The target is Coil containing protein, with the sequence: MATEIKGESMIKVDLQKAKALAHGVRRAKRTEKFAPLDIKATIPGEAVEAENQRQVIRETDQAAQLLIDDAVDVDELKQTLNSL

The starting binder is a nanobody, numbered sequentially along its chain: EVQLLESGGGEVQPGGSLRLSCAASGFTFSSYPLSWYRQAPGKQREWVSIISPRGSTAYAESVKGRFTISRDNAKNTLYLQMSSLRAEDTAVYYCARGKLSLEPLPNGDYAYWGQGTLVTVKP

Predicted complex (target, then binder):
């Protein structure tokens, strides 16, 4: 559709879809970051540091989730995803 | 030109309090989420807290319940109220706009950082 009729309900539906896609990207990036650390967590001598780094990823992921949920337009979603 | 200037660091006894400030210029302050990070000597920079343009907040588990992030959009200023300070809170604190990186930060991203302010919690 080259031009969308701009009703308030159509704008809200588009943003909800954009947020769902943004959460998908967020989860994929989290999985990518966890993968090498999950391996290191099984290695004696590396496990403590790997667990610490996984906790940092969880906390930053929660910050990203907050920003996606709080976003009021697609530009804010893009800012959040570009910062990951 | 984006500029961020931290202040309010200093020496404090365990259990003490400090309030950090970050004066911002060169961008529409009210439109961006802002964050605090810290870096202890010999350690990687770690995320502390974030505040959204509308005031929603999140915290690292290590500071939750002790630190409070806030913003004053009229003054273009970000704050970090720190209380119940512990020796492990000793670090250079940085305010930041942009990247939520979970790795040591590469130069050249969209992240903008201040010069930092030193907080020392005496043993």
């Amino acid at each position: 559709m080259a031009t969308e009729i701009k009703g308030e309900s159509m704008i809200k539906v588009d943003l909800q879809k954009a947020k769902a896609l943004a959460h998908g990207v967020r989860r994929a990036k989290r999985t990518e970051k966890f993968a090498p650390l999950d391996i290191k967590a099984t290695i004696p001598g590396e496990a403590v540091e790997a667990e610490n780094q996984r906790q940092v990823i969880r906390e930053t992921d929660q910050a990203a989730q907050l920003l996606i949920d709080d976003a009021v337009d697609v530009d804010e979603l893009k800012q959040t995803l570009n910062s990951l | 030109e984006v500029q961020l200037l931290e202040s309010g660091g200093g020496e404090v006894q365990p259990g003490g309090s400090l309030r950090l400030s970050c004066a911002a210029s060169g961008f529409t302050f009210s439109s961006y989420p802002l964050s605090w990070y810290r870096q202890a000597p010999g350690k990687q920079r770690e995320w502390v807290s974030i505040i959204s343009p509308r005031g929603s907040t999140a915290y690292a588990e290590s500071v939750k319940g002790r630190f409070t992030i806030s913003r004053d959009n009229a003054k273009n200023t970000l704050y970090l109220q720190m209380s119940s300070l512990r020796a492990e809170d000793t670090a250079v604190y940085y305010c930041a706009r942009g990247k939520l990186s979970l790795e040591p930060l590469p130069n050249g991203d969209y992240a903008y950082w201040g010069q930092g302010t030193l907080v020392t919690v005496k043993p």

All structures and binding outcomes here are predictions from modelled complexes, not measurements.

Problem. Where does a candidate with the binder substitutions P33F, I50S and S52Y belong: stronger binder, weaker binder, or no change?

Solution. It is predicted to be weaker, so the starting design remains the running best. F33 trades proline's contact with target L67 for Q79 and S83, while S50 only grazes L67, where isoleucine lay against both A63 and L67. Y52 gives up a hydrogen bond to target D70 for bonds to T80 and the L67 backbone. The binder shifts, and its R54 loses a salt bridge to D70. These losses may outweigh the gains, but no single substitution can be blamed.

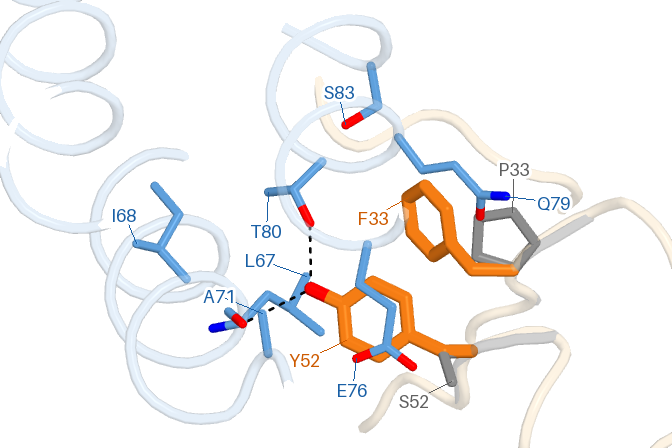
S52Y and P33F near target L67, E76, Q79, T80 and S83, with the old binder laid onto the new pose, old side chains in gray, new ones in orange and target residues in blue. These views use one predicted model apiece and draw its polar contacts as dashes; the text goes by what most predictions agree on, which may be fewer bonds.

Problem. What impact does S56W have on binding strength?

Solution. Predicted binding strength falls sharply. In the binder's CDR2 loop, S56 rests against target L66 and hydrogen-bonds to D70. Tryptophan touches both but loses the bond, and binder I50 comes away from target A63 and L67. The site seems to suit a small hydroxyl that can pair with the carboxylate.

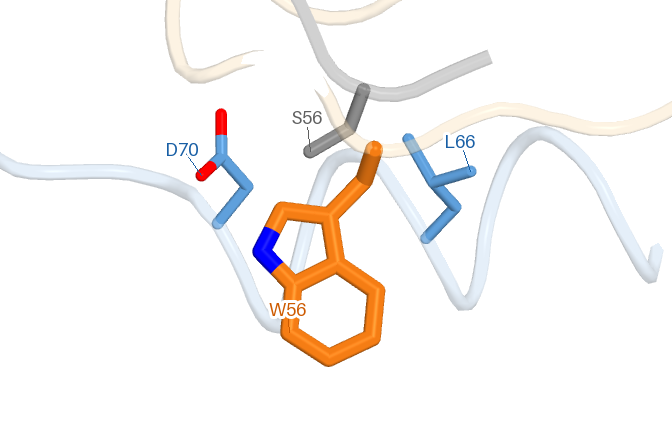
S56W beside target L66 and D70.

Problem. Is P53Y good or bad for binding?

Solution. Bad, by prediction. This CDR2 proline only brushes target D70 and E76. Tyrosine lies against E76 and hydrogen-bonds to its backbone, as well as to Q79 and T80, but the neighbouring binder R54 stops packing against D70. Perhaps the rigid proline holds the loop in a shape worth more than the added bonds.

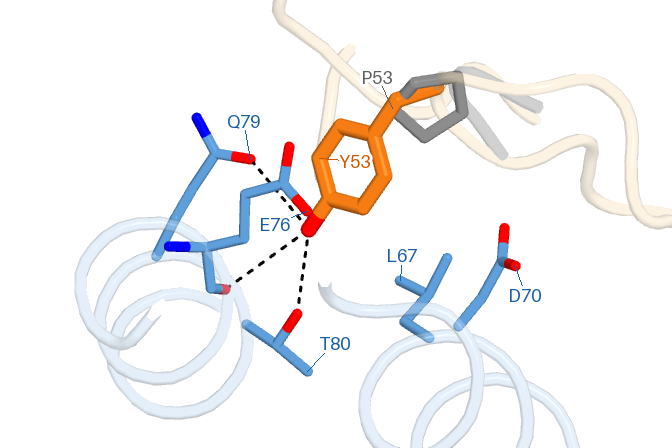
P53Y with target D70, E76, Q79 and T80.

Problem. What binding outcome do we expect from R54F, K99M and L102W, relative to the running best?

Solution. Binding is expected to be much impaired. Binder R54 forms salt bridges with target D70 and E76, hydrogen-bonds to the D70 backbone and leans on V72. In CDR3, K99 touches target S83, while L102 has no consistent partner. The candidate cannot be placed reliably on the target, so its contacts are unknown. Losing arginine is a plausible cause, though the three substitutions are not separated here.

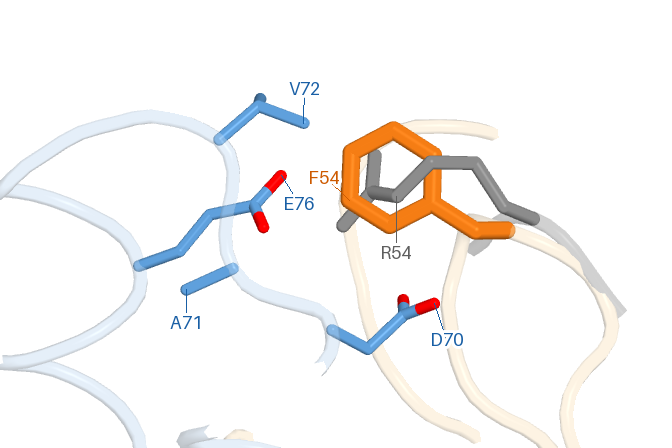
R54F near target D70, V72 and E76, with the candidate laid onto the earlier pose.

Problem. Could R54V alone boost affinity for the target?

Solution. No, it is predicted to reduce binding greatly, and again no dependable pose emerges. Short, uncharged valine cannot reproduce arginine's salt bridges to target D70 and E76, which suggests that this acidic patch needs a long, positive partner.

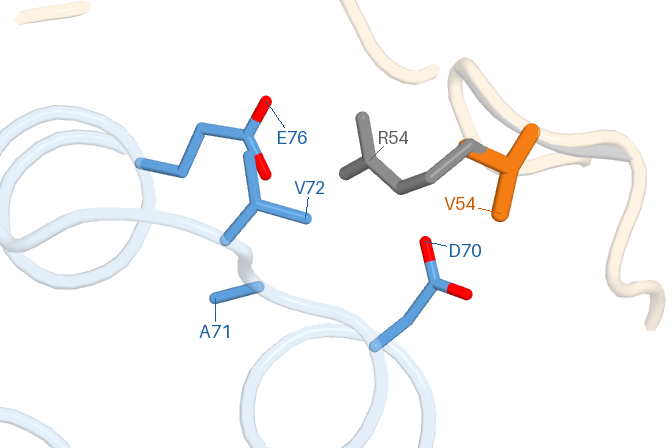
R54V near target D70, V72 and E76, superimposed on the earlier pose.

Problem. Does L102D make a stronger binder, a weaker binder, or no difference?

Solution. The prediction is a weaker binder. Neither residue at this CDR3 position holds a steady target contact, so the explanation is probably indirect. The binder moves, picking up contacts with target T60, A63 and Q79, while its P33, I50 and R54 lose their packing against target L67, A63 and D70, respectively.

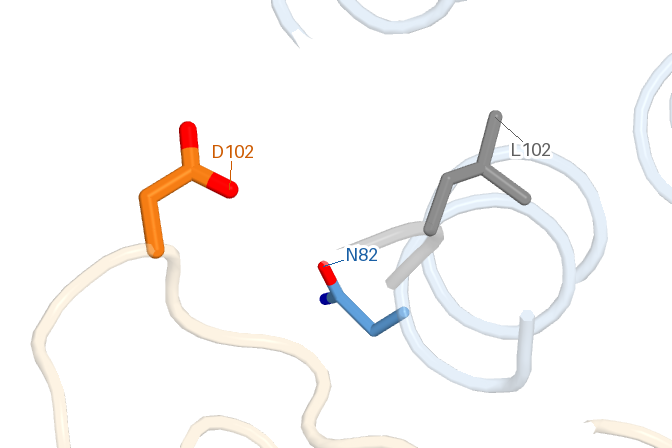
L102D and target N82, with the old binder laid onto the new pose.

Problem. How does A58D affect binding strength?

Solution. Predicted binding strength increases, and this candidate replaces the starting design as the running best. A58, in CDR2, only skims target L66, and the aspartate has no regular partner. The pose shifts: binder P33 gains target A63, framework Y37 gains E59, and framework W47 moves from E59 and A63 to Q62, while binder I50 loses L67. The benefit may come from this reseating, since the aspartate's own contacts do not explain it.

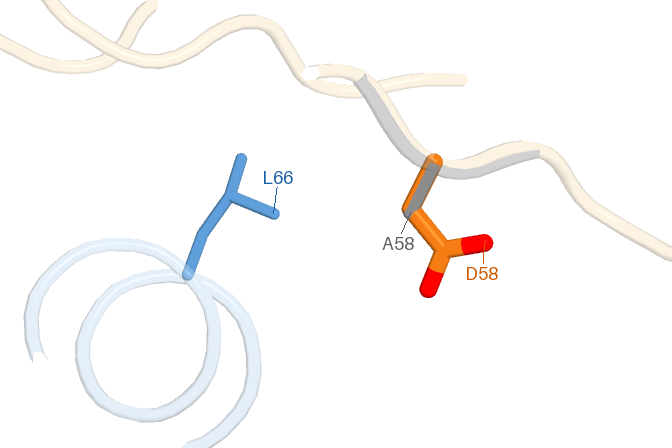
A58D and target L66, with the old binder laid onto the new pose.

Problem. Good or bad for binding: P104A?

Solution. Neither, as predicted binding is about the same, and the substitution is not kept. The CDR3 proline rests on target Q79, which alanine hardly reaches. That contact apparently contributes little in this pose.

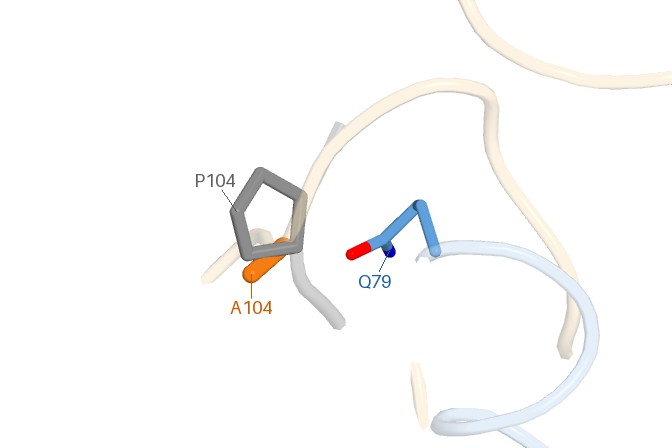
P104A beside target Q79.

Problem. How should S101N compare with the running best?

Solution. Binding is expected to be impaired. This CDR3 position exchanges a faint contact with target Q79 for faint ones with T60, S83 and L84. Elsewhere, gains include a hydrogen bond from binder D58 to target Q62, but binder P33, S52 and L100 lose target A63, L66 and T60, respectively. So mixed an exchange offers no clear cause.

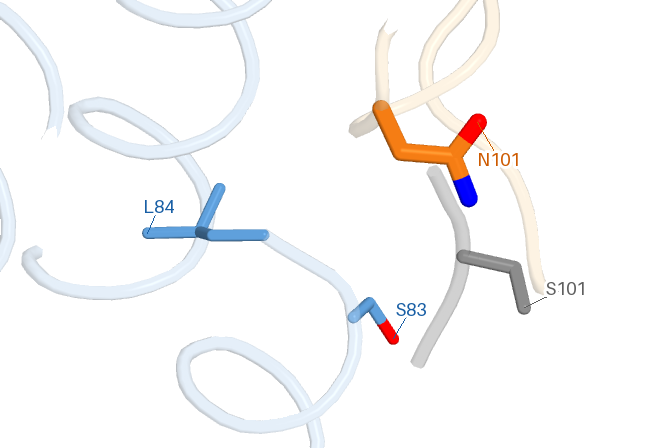
S101N near target S83 and L84, with the old binder laid onto the new pose.

Problem. Could I50L strengthen the binder's hold on the target?

Solution. No, predicted binding stays about level, and isoleucine remains. Both side chains cover target A63 and L66 from CDR2, with leucine also reaching Q62. Either of these similarly sized hydrophobic residues seems to serve the nonpolar patch.

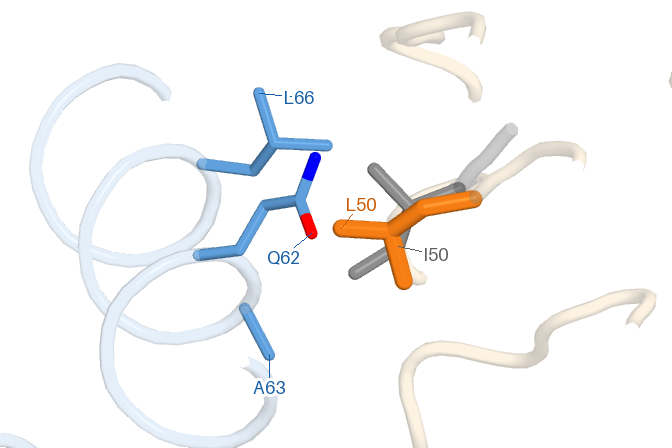
I50L with target Q62, A63 and L66.

Problem. Which bin takes R54S: stronger binder, weaker binder, or no change?

Solution. It is a far weaker binder in the prediction. In the running best, R54 lies against target V72 and forms a salt bridge with E76. With serine, the modelled placement becomes unreliable. A small polar residue thus does no better than valine, again pointing to arginine's charge and reach.

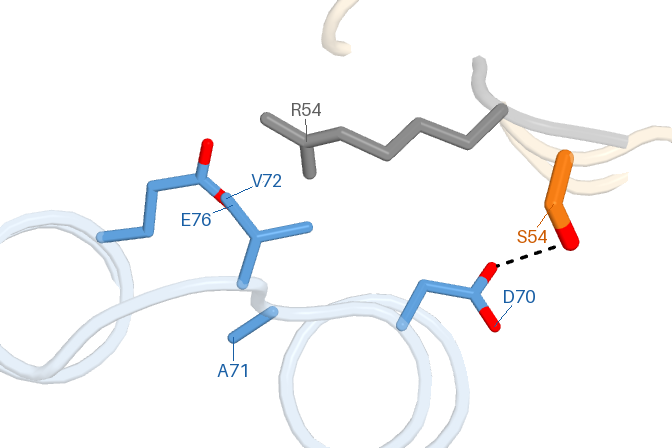
R54S with target D70, V72 and E76.

Problem. What does S56R do to binding strength?

Solution. Computed binding strength decreases. Serine's hydrogen bond to target D70 disappears, and arginine settles against L66 without forming a salt bridge. Binder S52 gains packing against D70, while P33 loses target A63. As with tryptophan, a larger residue seems a poor trade for a well-placed hydroxyl, even when its charge complements the nearby acid.

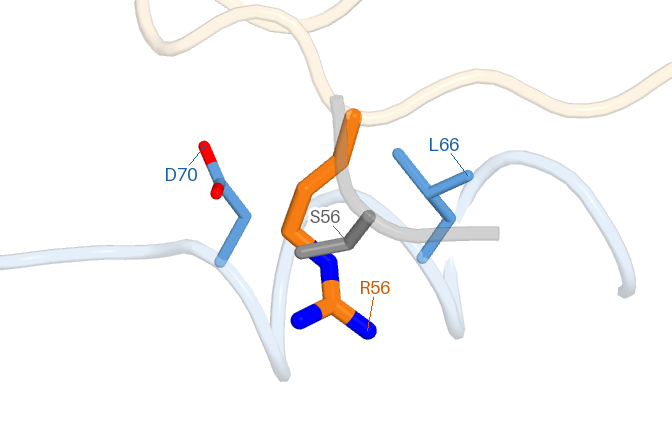
S56R beside target L66 and D70.

Problem. Is S52Y, taken alone, good or bad for binding?

Solution. It is predicted to be very bad. Binder S52 touches target L66 and hydrogen-bonds to D70, whereas the tyrosine candidate has no trustworthy pose. The ring probably cannot fit where serine meets D70. Tyrosine also abandons D70 in the first candidate, although that different sequence does find a pose.

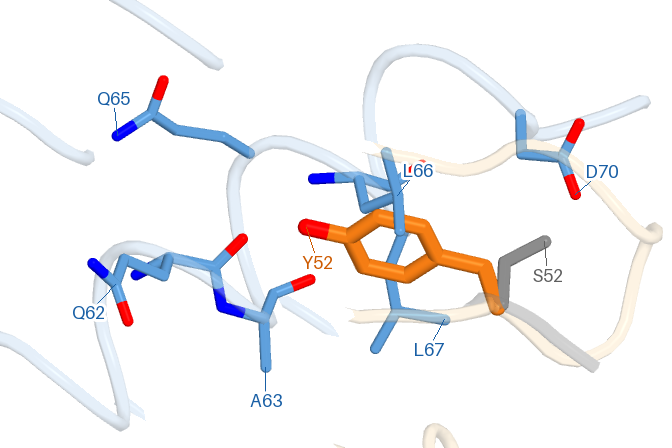
S52Y near target L66, L67 and D70, with the candidate laid onto the earlier pose.

Problem. What do we expect of T57A, S101P and P104V together, relative to the running best?

Solution. Binding is expected to improve, and all three join A58D in the running best. Positions 57 in CDR2 and 101 in CDR3 still only graze target L66 and Q79, respectively. Position 104 leaves Q79, and its valine nestles against target T60, A63, A64, L67 and L84, with a backbone hydrogen bond to S83. As the pose shifts, binder R54 regains its salt bridge to D70, though some packing is lost, including binder Y37 against target E59.

Valine suits this largely nonpolar surface and, unlike proline, has a backbone NH to offer. That makes it an attractive explanation, but P101 may help reshape the loop, and the credit belongs to the group.

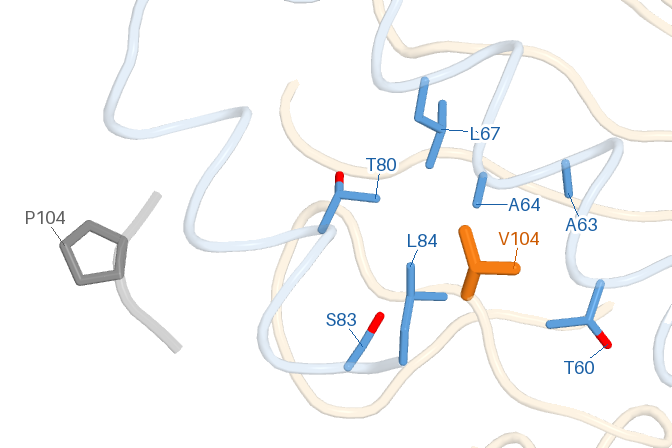
P104V among target T60, A63, A64, L67, S83 and L84, with the old binder laid onto the new pose.

Problem. Could P33A raise affinity for the target?

Solution. Yes, it is predicted to boost binding, and it is carried into the running best. Proline and alanine both contact target L67 from CDR1, so the differences lie elsewhere: binder I50 gains target L67, D58 gains L66, and L100 gains Q79. A smaller, less constrained residue may let the surrounding interface settle closer.

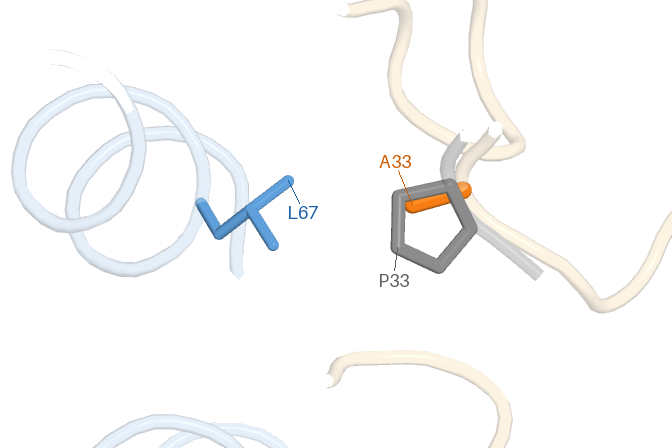
P33A beside target L67.

Problem. Do S52Y, V104H and P106M together give a stronger binder, a weaker binder, or no change?

Solution. They give a far weaker predicted binder and are not kept. Beforehand, binder S52 hydrogen-bonds to target D70, V104 sits against T60, A63 and L67, and P106 in CDR3 lightly touches K33, T60 and S83. Afterwards, the placement is too uncertain to read contacts. S52Y is already unfavorable alone, and a larger, polar histidine may fit valine's site poorly, but the individual effects cannot be separated.

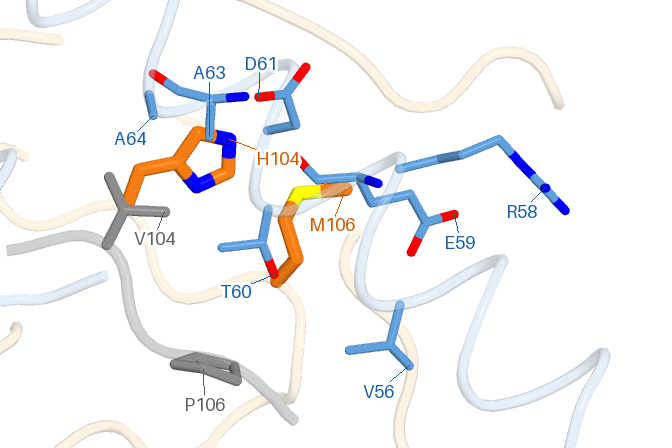
V104H and P106M near target E59, T60, A63 and A64, with the candidate laid onto the earlier pose.

The best design overall carries P33A, T57A, A58D, S101P and P104V. It is predicted to bind far better than the starting design, with a confidently modelled interface, and its sequence is: EVQLLESGGGEVQPGGSLRLSCAASGFTFSSYALSWYRQAPGKQREWVSIISPRGSADYAESVKGRFTISRDNAKNTLYLQMSSLRAEDTAVYYCARGKLPLEVLPNGDYAYWGQGTLVTVKP

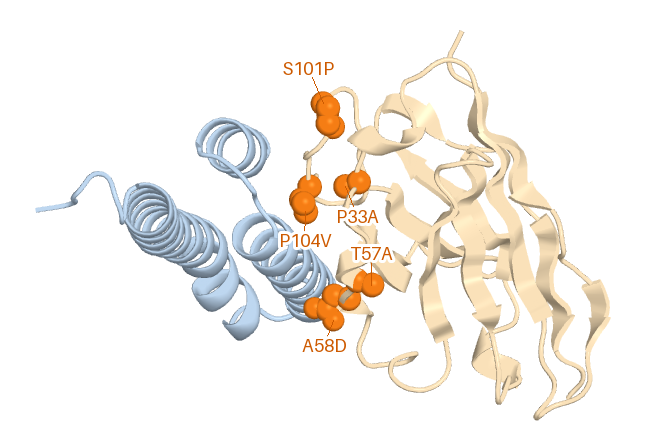
The whole final complex, with the target in pale blue, the binder in pale orange and side chains that differ from the start as orange spheres.

What, then, does this target want from a binder? The predictions favor a CDR2 built around target D70, with small serines at binder positions 52 and 56 to hydrogen-bond to it, and arginine at 54 to bridge D70 and E76. Proline is preferred to tyrosine at 53. Aspartate is favored at 58, where it ends up hydrogen-bonding to target Q62, a residue also met by binder W47 and the Y59 backbone.

For the helical surface around target T60, A63 and L67, the predictions favor modest nonpolar side chains on the binder: alanine at 33, isoleucine or leucine at 50, and valine at 104 in the company of A57 and P101. In that arrangement, binder L100, L102, E103 and L105 extend the interface along the target stretch from E76 to S83.

The predictions argue against replacing binder R54, putting bulky residues at 52, 53 or 56, or introducing asparagine at 101 or aspartate at 102. Above all, they favor judging a substitution by the whole interface, because new contacts at one position can cost more useful ones elsewhere.